Client: The target is endoribonuclease YbeY from Tissierellia: MLVLIDQRNDSFPLEEKYFNQIEKAISMSLKMAGYGDDYEFSFSIVDEDEIRELNRDYRENDSITDVLSFPLYEREDIPAQGMLGDIVICAKRAKEQSEEFGHSYEREIVYLTVHSVLHLLGYDHEEDDEKSEMRQIEKSIMKELGVFK

The starting minibinder is: MITSKFQYKNYFVEVEDLDKYDDKIYIFDKDGNLVATYIYVGKNALAREQLDFIKQVIDELEKQ

Consultant: All structures and outcomes here are computed, and none is confirmed by experiment.

Client: Do p.Ile2Val and p.Phe6Tyr, in the binder's first strand, loosen its hold on the target?

Consultant: Yes, the predicted hold is weaker. Ile2 originally grazes target Glu16 and Phe19, while Phe6 rests against target Leu2. The mutant has no reliable modelled pose, so contacts cannot show whether the shorter side chain or the added hydroxyl is responsible.

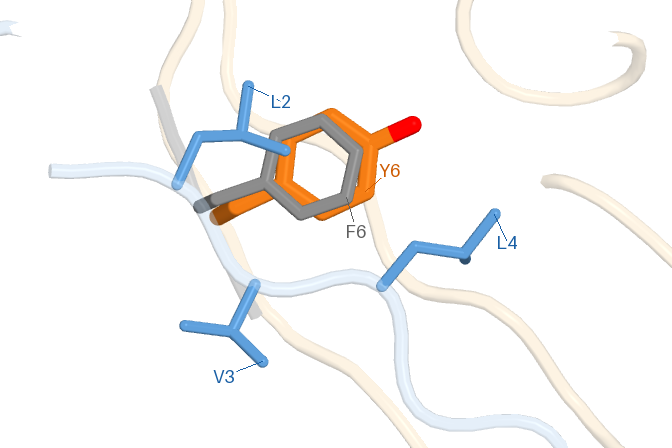
Close-up of p.Phe6Tyr with target Leu2, Val3 and Leu4, showing the old side chain in gray, the new in orange and target residues in blue. Here and below, any dashes link polar atoms that lie close in one sampled model; some don't hold up in repeat predictions, and the text doesn't count them.

Client: Is the loop mutant p.Gly42Gln better, worse or the same for binding?

Consultant: Far better, by prediction, and it becomes the best design so far. Glycine makes no lasting contact, whereas glutamine hydrogen-bonds to target Asp6 and lies against target Arg8. Its neutral amide probably suits these oppositely charged neighbours. Binder Lys20 also gains a salt bridge to target Asp10.

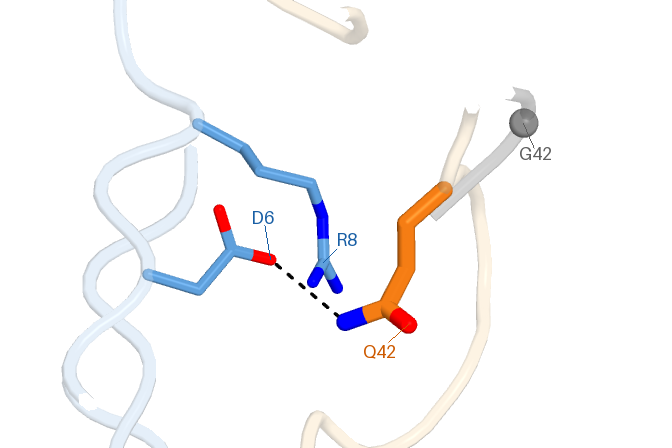
Close-up of p.Gly42Gln with target Asp6 and Arg8, the old binder laid onto the new pose.

Client: Is adding p.Thr3Ile in the first strand and p.Asn44Arg in the loop harmful or helpful?

Consultant: Very harmful, the predictions suggest. Thr3 hydrogen-bonds to the backbone of target Ile5 and touches Phe19, while Asn44's backbone bonds to target Glu50. With both replaced, no dependable pose emerges to explain the loss.

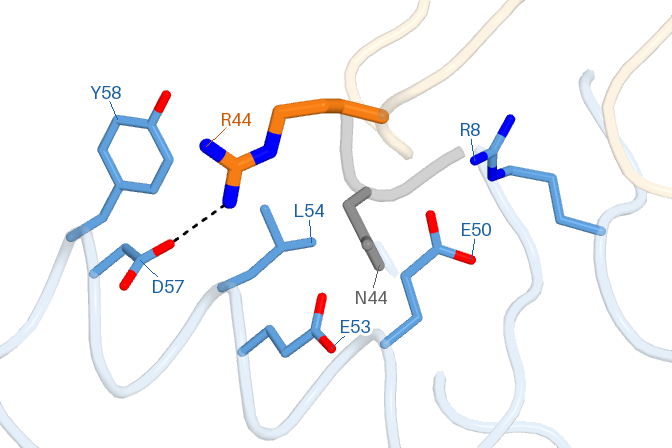
Close-up of p.Asn44Arg with target Arg8, Glu50, Glu53 and Asp57.

Client: Does combining p.Thr3Ile with p.Asp17Arg in the second strand and p.Ala45Gly in the loop reduce the hold?

Consultant: Yes, the computed hold drops sharply. Ile3 trades threonine's contacts for target Asp6. Arg17 forms a salt bridge with Asp6 that aspartate could not, and Gly45 keeps alanine's backbone bond to target Arg8. Binder Met1, however, leaves target Glu16 and Phe19. No single substitution can be blamed.

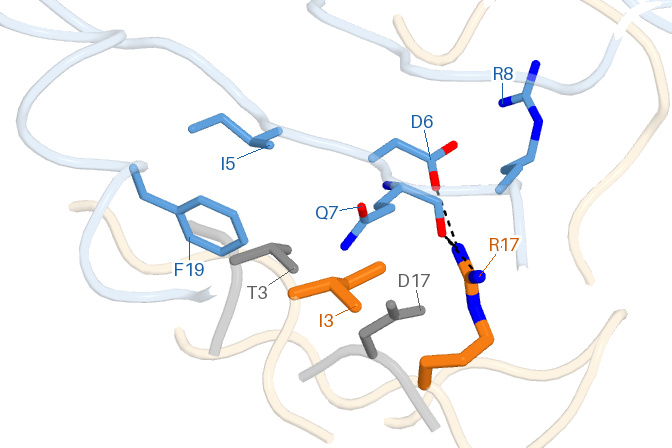
Close-up of p.Thr3Ile and p.Asp17Arg with target Ile5, Asp6, Gln7 and Phe19.

Client: Is p.Asn44Arg alone better, worse or the same as the best design so far?

Consultant: Far worse, in the model. Arginine exchanges the backbone bond to target Glu50 for a salt bridge with target Asp57, while binder Gln42 loses its packing on target Arg8, and Lys20 its packing on target Asp10. The new charge pair seems not to repay those losses.

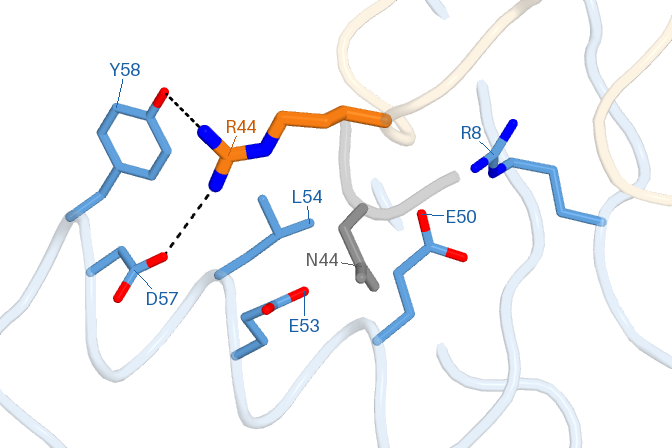
Close-up of p.Asn44Arg with target Arg8, Glu50 and Asp57.

Client: Are p.Thr3Arg, the loop substitution p.Lys20Arg and the helix substitution p.Gln50Ser together harmful or helpful?

Consultant: Predicted to be very harmful. Arg3 pairs with target Asp6, giving up Ile5 and Phe19. Position 20 moves from target Asp10 and Asp47 to Asp49, Glu50 and Glu53, close to the positive Arg8. The shorter Ser50 scarcely reaches target Leu4, which glutamine lies against. Any of these shifts could contribute.

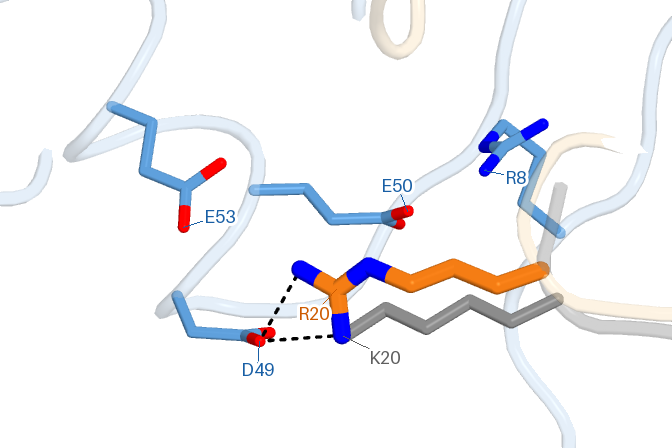
Close-up of p.Lys20Arg with target Arg8, Asp49, Glu50 and Glu53, the old binder laid onto the new pose.

Client: Does p.Asp23Arg in the third strand, with p.Asn44Arg and p.Ala45Gly, weaken the hold?

Consultant: No, the predicted hold is firmer, making this the best design so far. Arg23 turns a like-charge encounter with target Asp6 into a salt bridge and bonds to the backbone of target Gln7. Arg44 now pairs with target Asp49 and Glu53, and Gly45's backbone bonds to target Glu50 as well as Arg8. Since p.Asn44Arg does poorly alone, its value apparently depends on its companions.

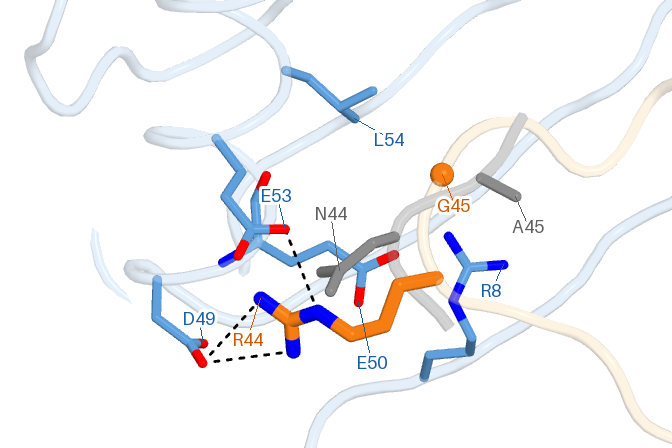
Close-up of p.Asn44Arg and p.Ala45Gly with target Arg8, Asp49, Glu50 and Glu53.

Client: On that design, is p.Thr3Ile with p.Asp17Arg better, worse or the same?

Consultant: Better, as computed, so both are carried forward. Ile3 leaves target Ile5 and Phe19 to lie against Asp6 and Gln7. Position 17 no longer puts a negative charge near target Asp6, and instead pairs with Asp10 and bonds to the backbone of Gln7 and Asn9. This pair fares badly earlier alongside Gly45, so binder Arg23 and Arg44 seem to provide the setting it needs.

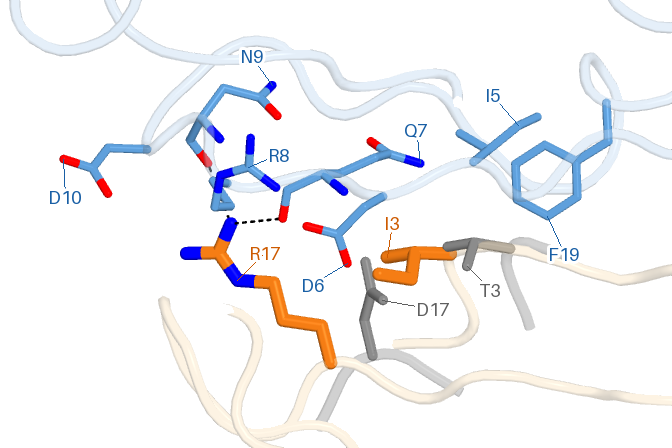
Close-up of p.Thr3Ile and p.Asp17Arg with target Asp6, Gln7, Asn9 and Asp10.

Client: Is p.Ala47Asn, in the loop before the binder's helix, harmful or helpful?

Consultant: Harmful, according to the prediction. Alanine only brushes target Leu4, Asp6, Ser42 and Ser44. Asparagine adds hydrogen bonds to Ser42 and the backbone of Leu4 and Phe43, but the binder's first strand loses contacts with target Gln7, Pro13 and Phe19. The extra bulk may disturb how the binder sits.

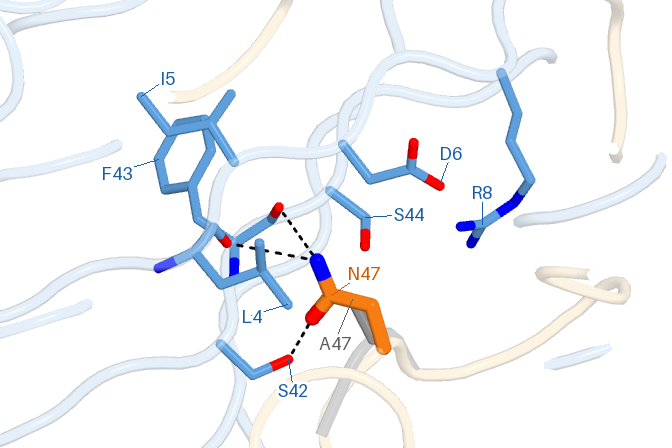
Close-up of p.Ala47Asn with target Leu4, Asp6, Ser42 and Phe43.

Client: Do p.Lys5Arg in the first strand, p.Gln42Glu and p.Glu49Ala in the helix reduce the hold?

Consultant: Yes, the modelled hold is reduced. Arg5 keeps lysine's salt bridge to target Glu16 but loses Phe19. Glu42 pairs with target Arg8 yet brings a negative charge beside Asp6, a plausible cost, though not tested alone. Position 49 makes no stable contact either way.

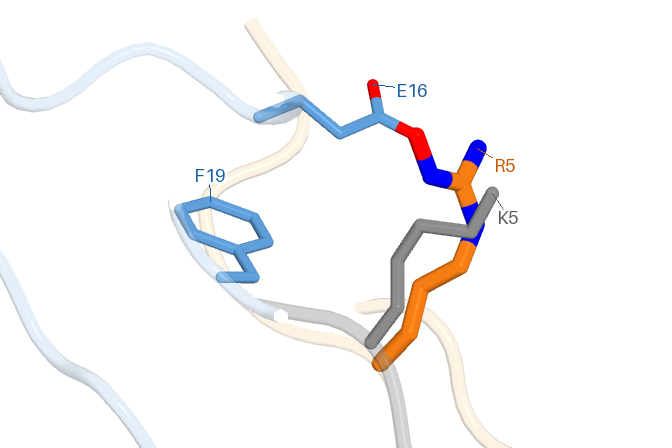
Close-up of p.Lys5Arg with target Glu16 and Phe19.

Client: Is p.Ala47Ile better, worse or the same as the best design so far?

Consultant: Worse, by prediction. Isoleucine presses on target Leu4, Asp6 and Ser42, where alanine only grazes them, but binder Gln42 loses its packing on Asp6 and Gln50 its hydrogen bond to it. With polar and nonpolar replacements both losing, size is the likelier problem.

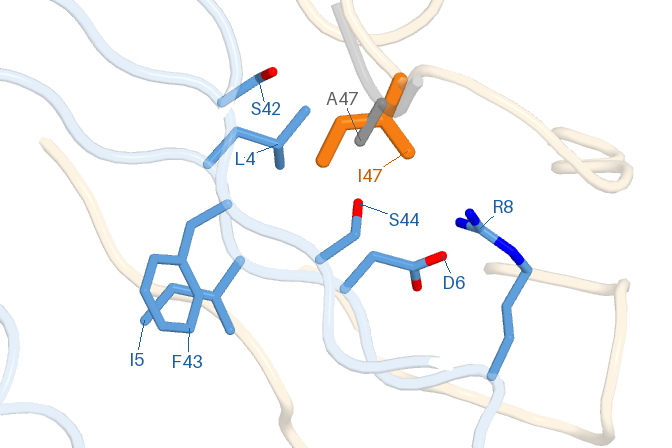
Close-up of p.Ala47Ile with target Leu4, Asp6 and Ser42.

Client: Is p.Ala47His with p.Leu51Ile in the helix harmful or helpful?

Consultant: Very harmful, the model indicates. Histidine hydrogen-bonds to target Ser44 and the Leu4 backbone. Ile51 keeps leucine's contacts with target Leu2 and Leu4 and adds Ser42. Binder Lys20, though, loses both salt bridges. Crowding at position 47 would fit again, but Ile51 may share the blame.

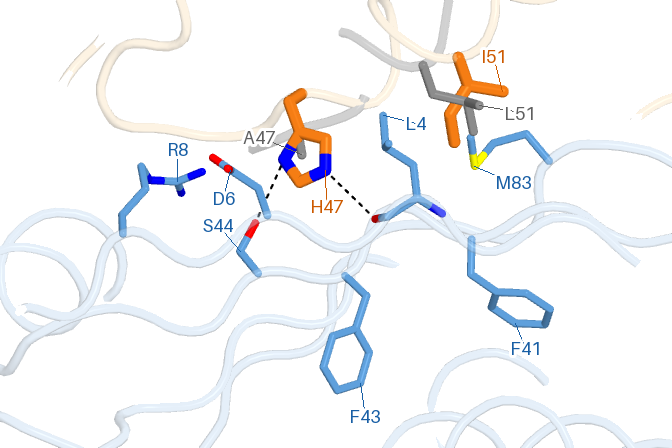
Close-up of p.Ala47His and p.Leu51Ile with target Leu4, Phe43 and Ser44.

Client: Do p.Gln7Asp in the first strand, p.Lys20Gln and p.Gln42Ile loosen the hold?

Consultant: Yes, the predicted hold is much weaker. Position 7 stays marginal beside target Leu2. Uncharged Gln20 forfeits lysine's salt bridges to target Asp10 and Asp47, and nonpolar Ile42 keeps target Arg8 but loses Asp6. Those lost contacts with acidic residues are the likely cost.

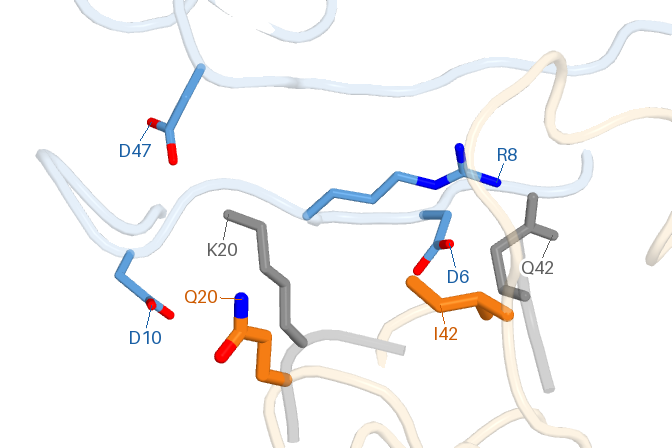
Close-up of p.Lys20Gln and p.Gln42Ile with target Asp6, Arg8, Asp10 and Asp47.

Client: Is p.Lys20Asp with p.Gly45Asp better, worse or the same?

Consultant: Worse, as modelled. Asp20 replaces lysine's salt bridges with a like charge near target Asp10. Asp45 gains a hydrogen bond to target Tyr58 but loses glycine's backbone bond to Glu50. Adding negative charge against this acidic surface probably hurts.

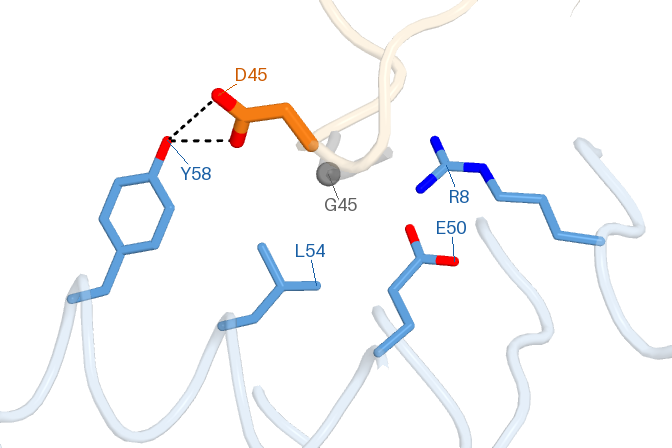
Close-up of p.Gly45Asp with target Arg8, Glu50 and Tyr58.

Client: Is p.Phe6Leu with p.Val15Ala in the second strand harmful or helpful?

Consultant: Neither, apparently: predicted binding is about the same, and the pair is not kept. Leucine covers target Leu2 and Leu4 as phenylalanine does, while Ala15 gives up only a faint touch on Leu4. An aromatic ring seems unnecessary at position 6.

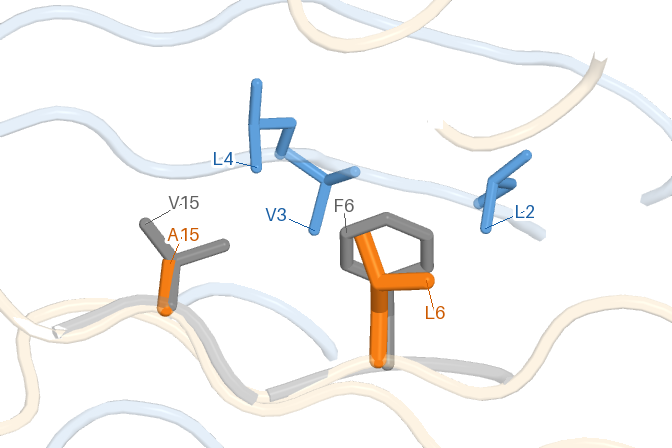
Close-up of p.Phe6Leu and p.Val15Ala with target Leu2, Val3 and Leu4.

Client: Do p.Arg44Tyr and p.Leu51Met reduce the hold?

Consultant: Yes, the computed hold weakens. Tyrosine lies against target Glu50, Glu53 and Leu54 and hydrogen-bonds to Asp57, but cannot replace arginine's salt bridges to Asp49 and Glu53. Met51 retains target Leu2 and Leu4 and adds Ser42. Losing the charge may matter more, though the substitutions are not separated.

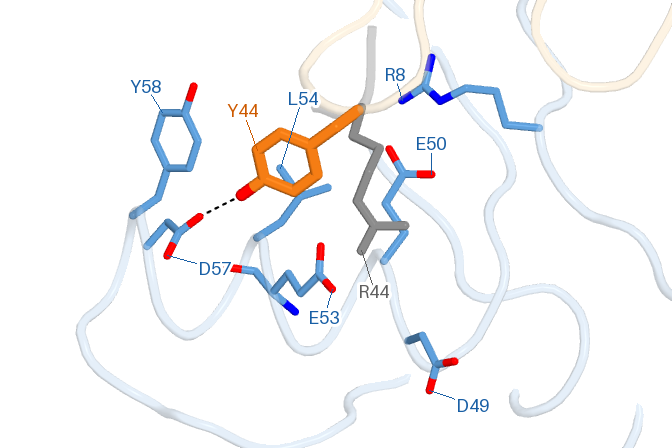
Close-up of p.Arg44Tyr with target Asp49, Glu50, Glu53, Leu54 and Asp57.

Client: Is p.Tyr8Arg in the first strand, with the reversions p.Arg17Asp and p.Arg44Asn, better, worse or the same?

Consultant: Far worse, by prediction. Arg8 of the binder swaps tyrosine's packing on target Leu2 for a salt bridge to Glu40. Asp17 has no lasting contact, and Asn44 only rests against target Glu50. The new bridge presumably cannot offset those lost to target Asp10, Asp49 and Glu53.

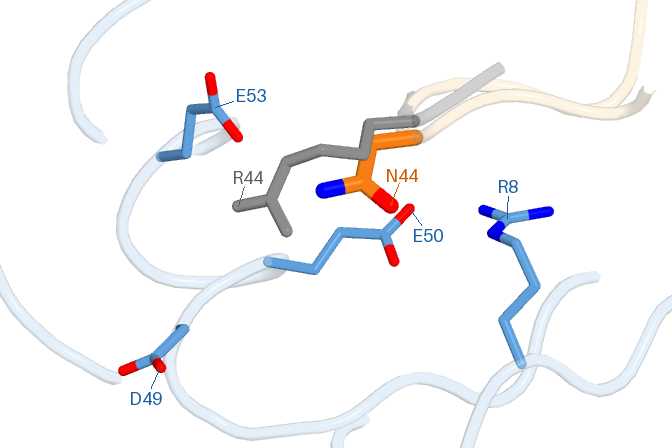
Close-up of p.Arg44Asn with target Asp49, Glu50 and Glu53.

Client: Are p.Ser4Ala in the first strand, p.Arg17Gln and p.Arg23Asn harmful or helpful?

Consultant: Predicted to be very harmful. Ala4 touches target Leu4 but lacks serine's hydrogen bond to the Ile5 backbone. Gln17 still bonds to the backbone of target Gln7 but loses Asn9 and Asp10, and Asn23 hardly reaches target Asp6. Neutral amides seem poor stand-ins for these arginines, although Ala4 may contribute.

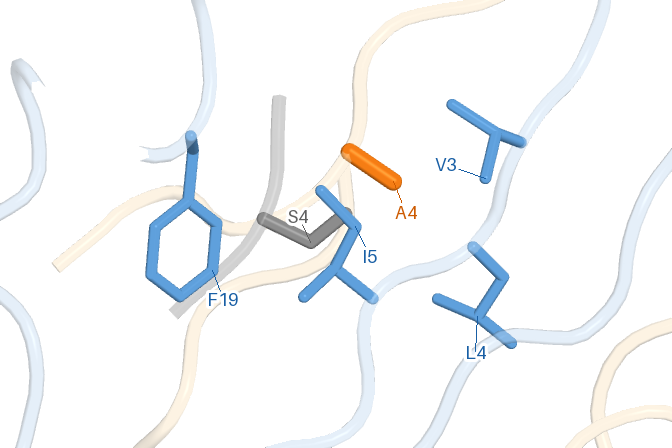
Close-up of p.Ser4Ala with target Leu4 and Ile5.

Client: Do p.Met1Lys, at the start of the first strand, and p.Val15Glu weaken the hold?

Consultant: Yes, the predicted hold is reduced. Lys1 loses methionine's packing on target Pro13. Glu15 replaces a light touch on target Leu4 with a negative charge near Asp6, and binder Gln50 loses its bond to Asp6. Either substitution could be responsible.

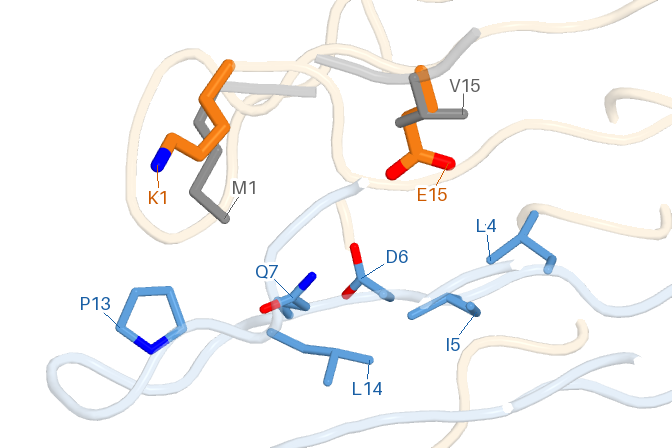
Close-up of p.Met1Lys and p.Val15Glu with target Leu4, Asp6 and Pro13.

Client: Which design is best overall?

Consultant: The one carrying p.Thr3Ile, p.Asp17Arg, p.Asp23Arg, p.Gly42Gln, p.Asn44Arg and p.Ala45Gly. It has a confidently modelled interface and is predicted to bind far better than the start: MIISKFQYKNYFVEVERLDKYDRKIYIFDKDGNLVATYIYVQKRGLAREQLDFIKQVIDELEKQ

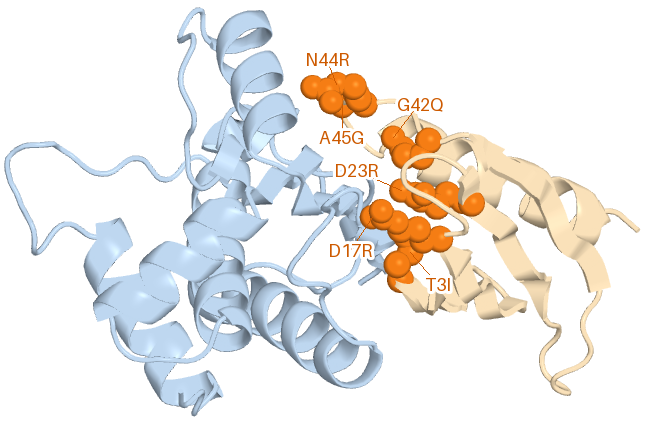
The whole final complex, with the target pale blue, the binder pale orange and side chains that differ from the start as orange spheres.

Client: What does this target want from a binder?

Consultant: The predictions favor positive side chains facing its acidic residues: binder Arg23 at Asp6, Arg17 at Asp10, Lys20 at Asp10 and Asp47, and Arg44 at Asp49 and Glu53. The arginines arrive in combinations, and their benefit appears to depend on context. The clearest single gain is neutral, polar Gln42 against target Asp6 and Arg8.

The favored design also covers target Leu2 and Leu4 with nonpolar side chains at binder positions 6 and 51, and bonds Ser4 to the target's Ile5 backbone. Binder Leu46 and Arg48 meet target Asp86 and its surroundings, while Lys55 pairs with target Glu40, though these three are never varied.

The predictions argue for keeping binder positions 45 and 47 small, and against placing negative charge near target Asp6 or Asp10. They also warn against gaining a hydrogen bond or salt bridge at the expense of established contacts.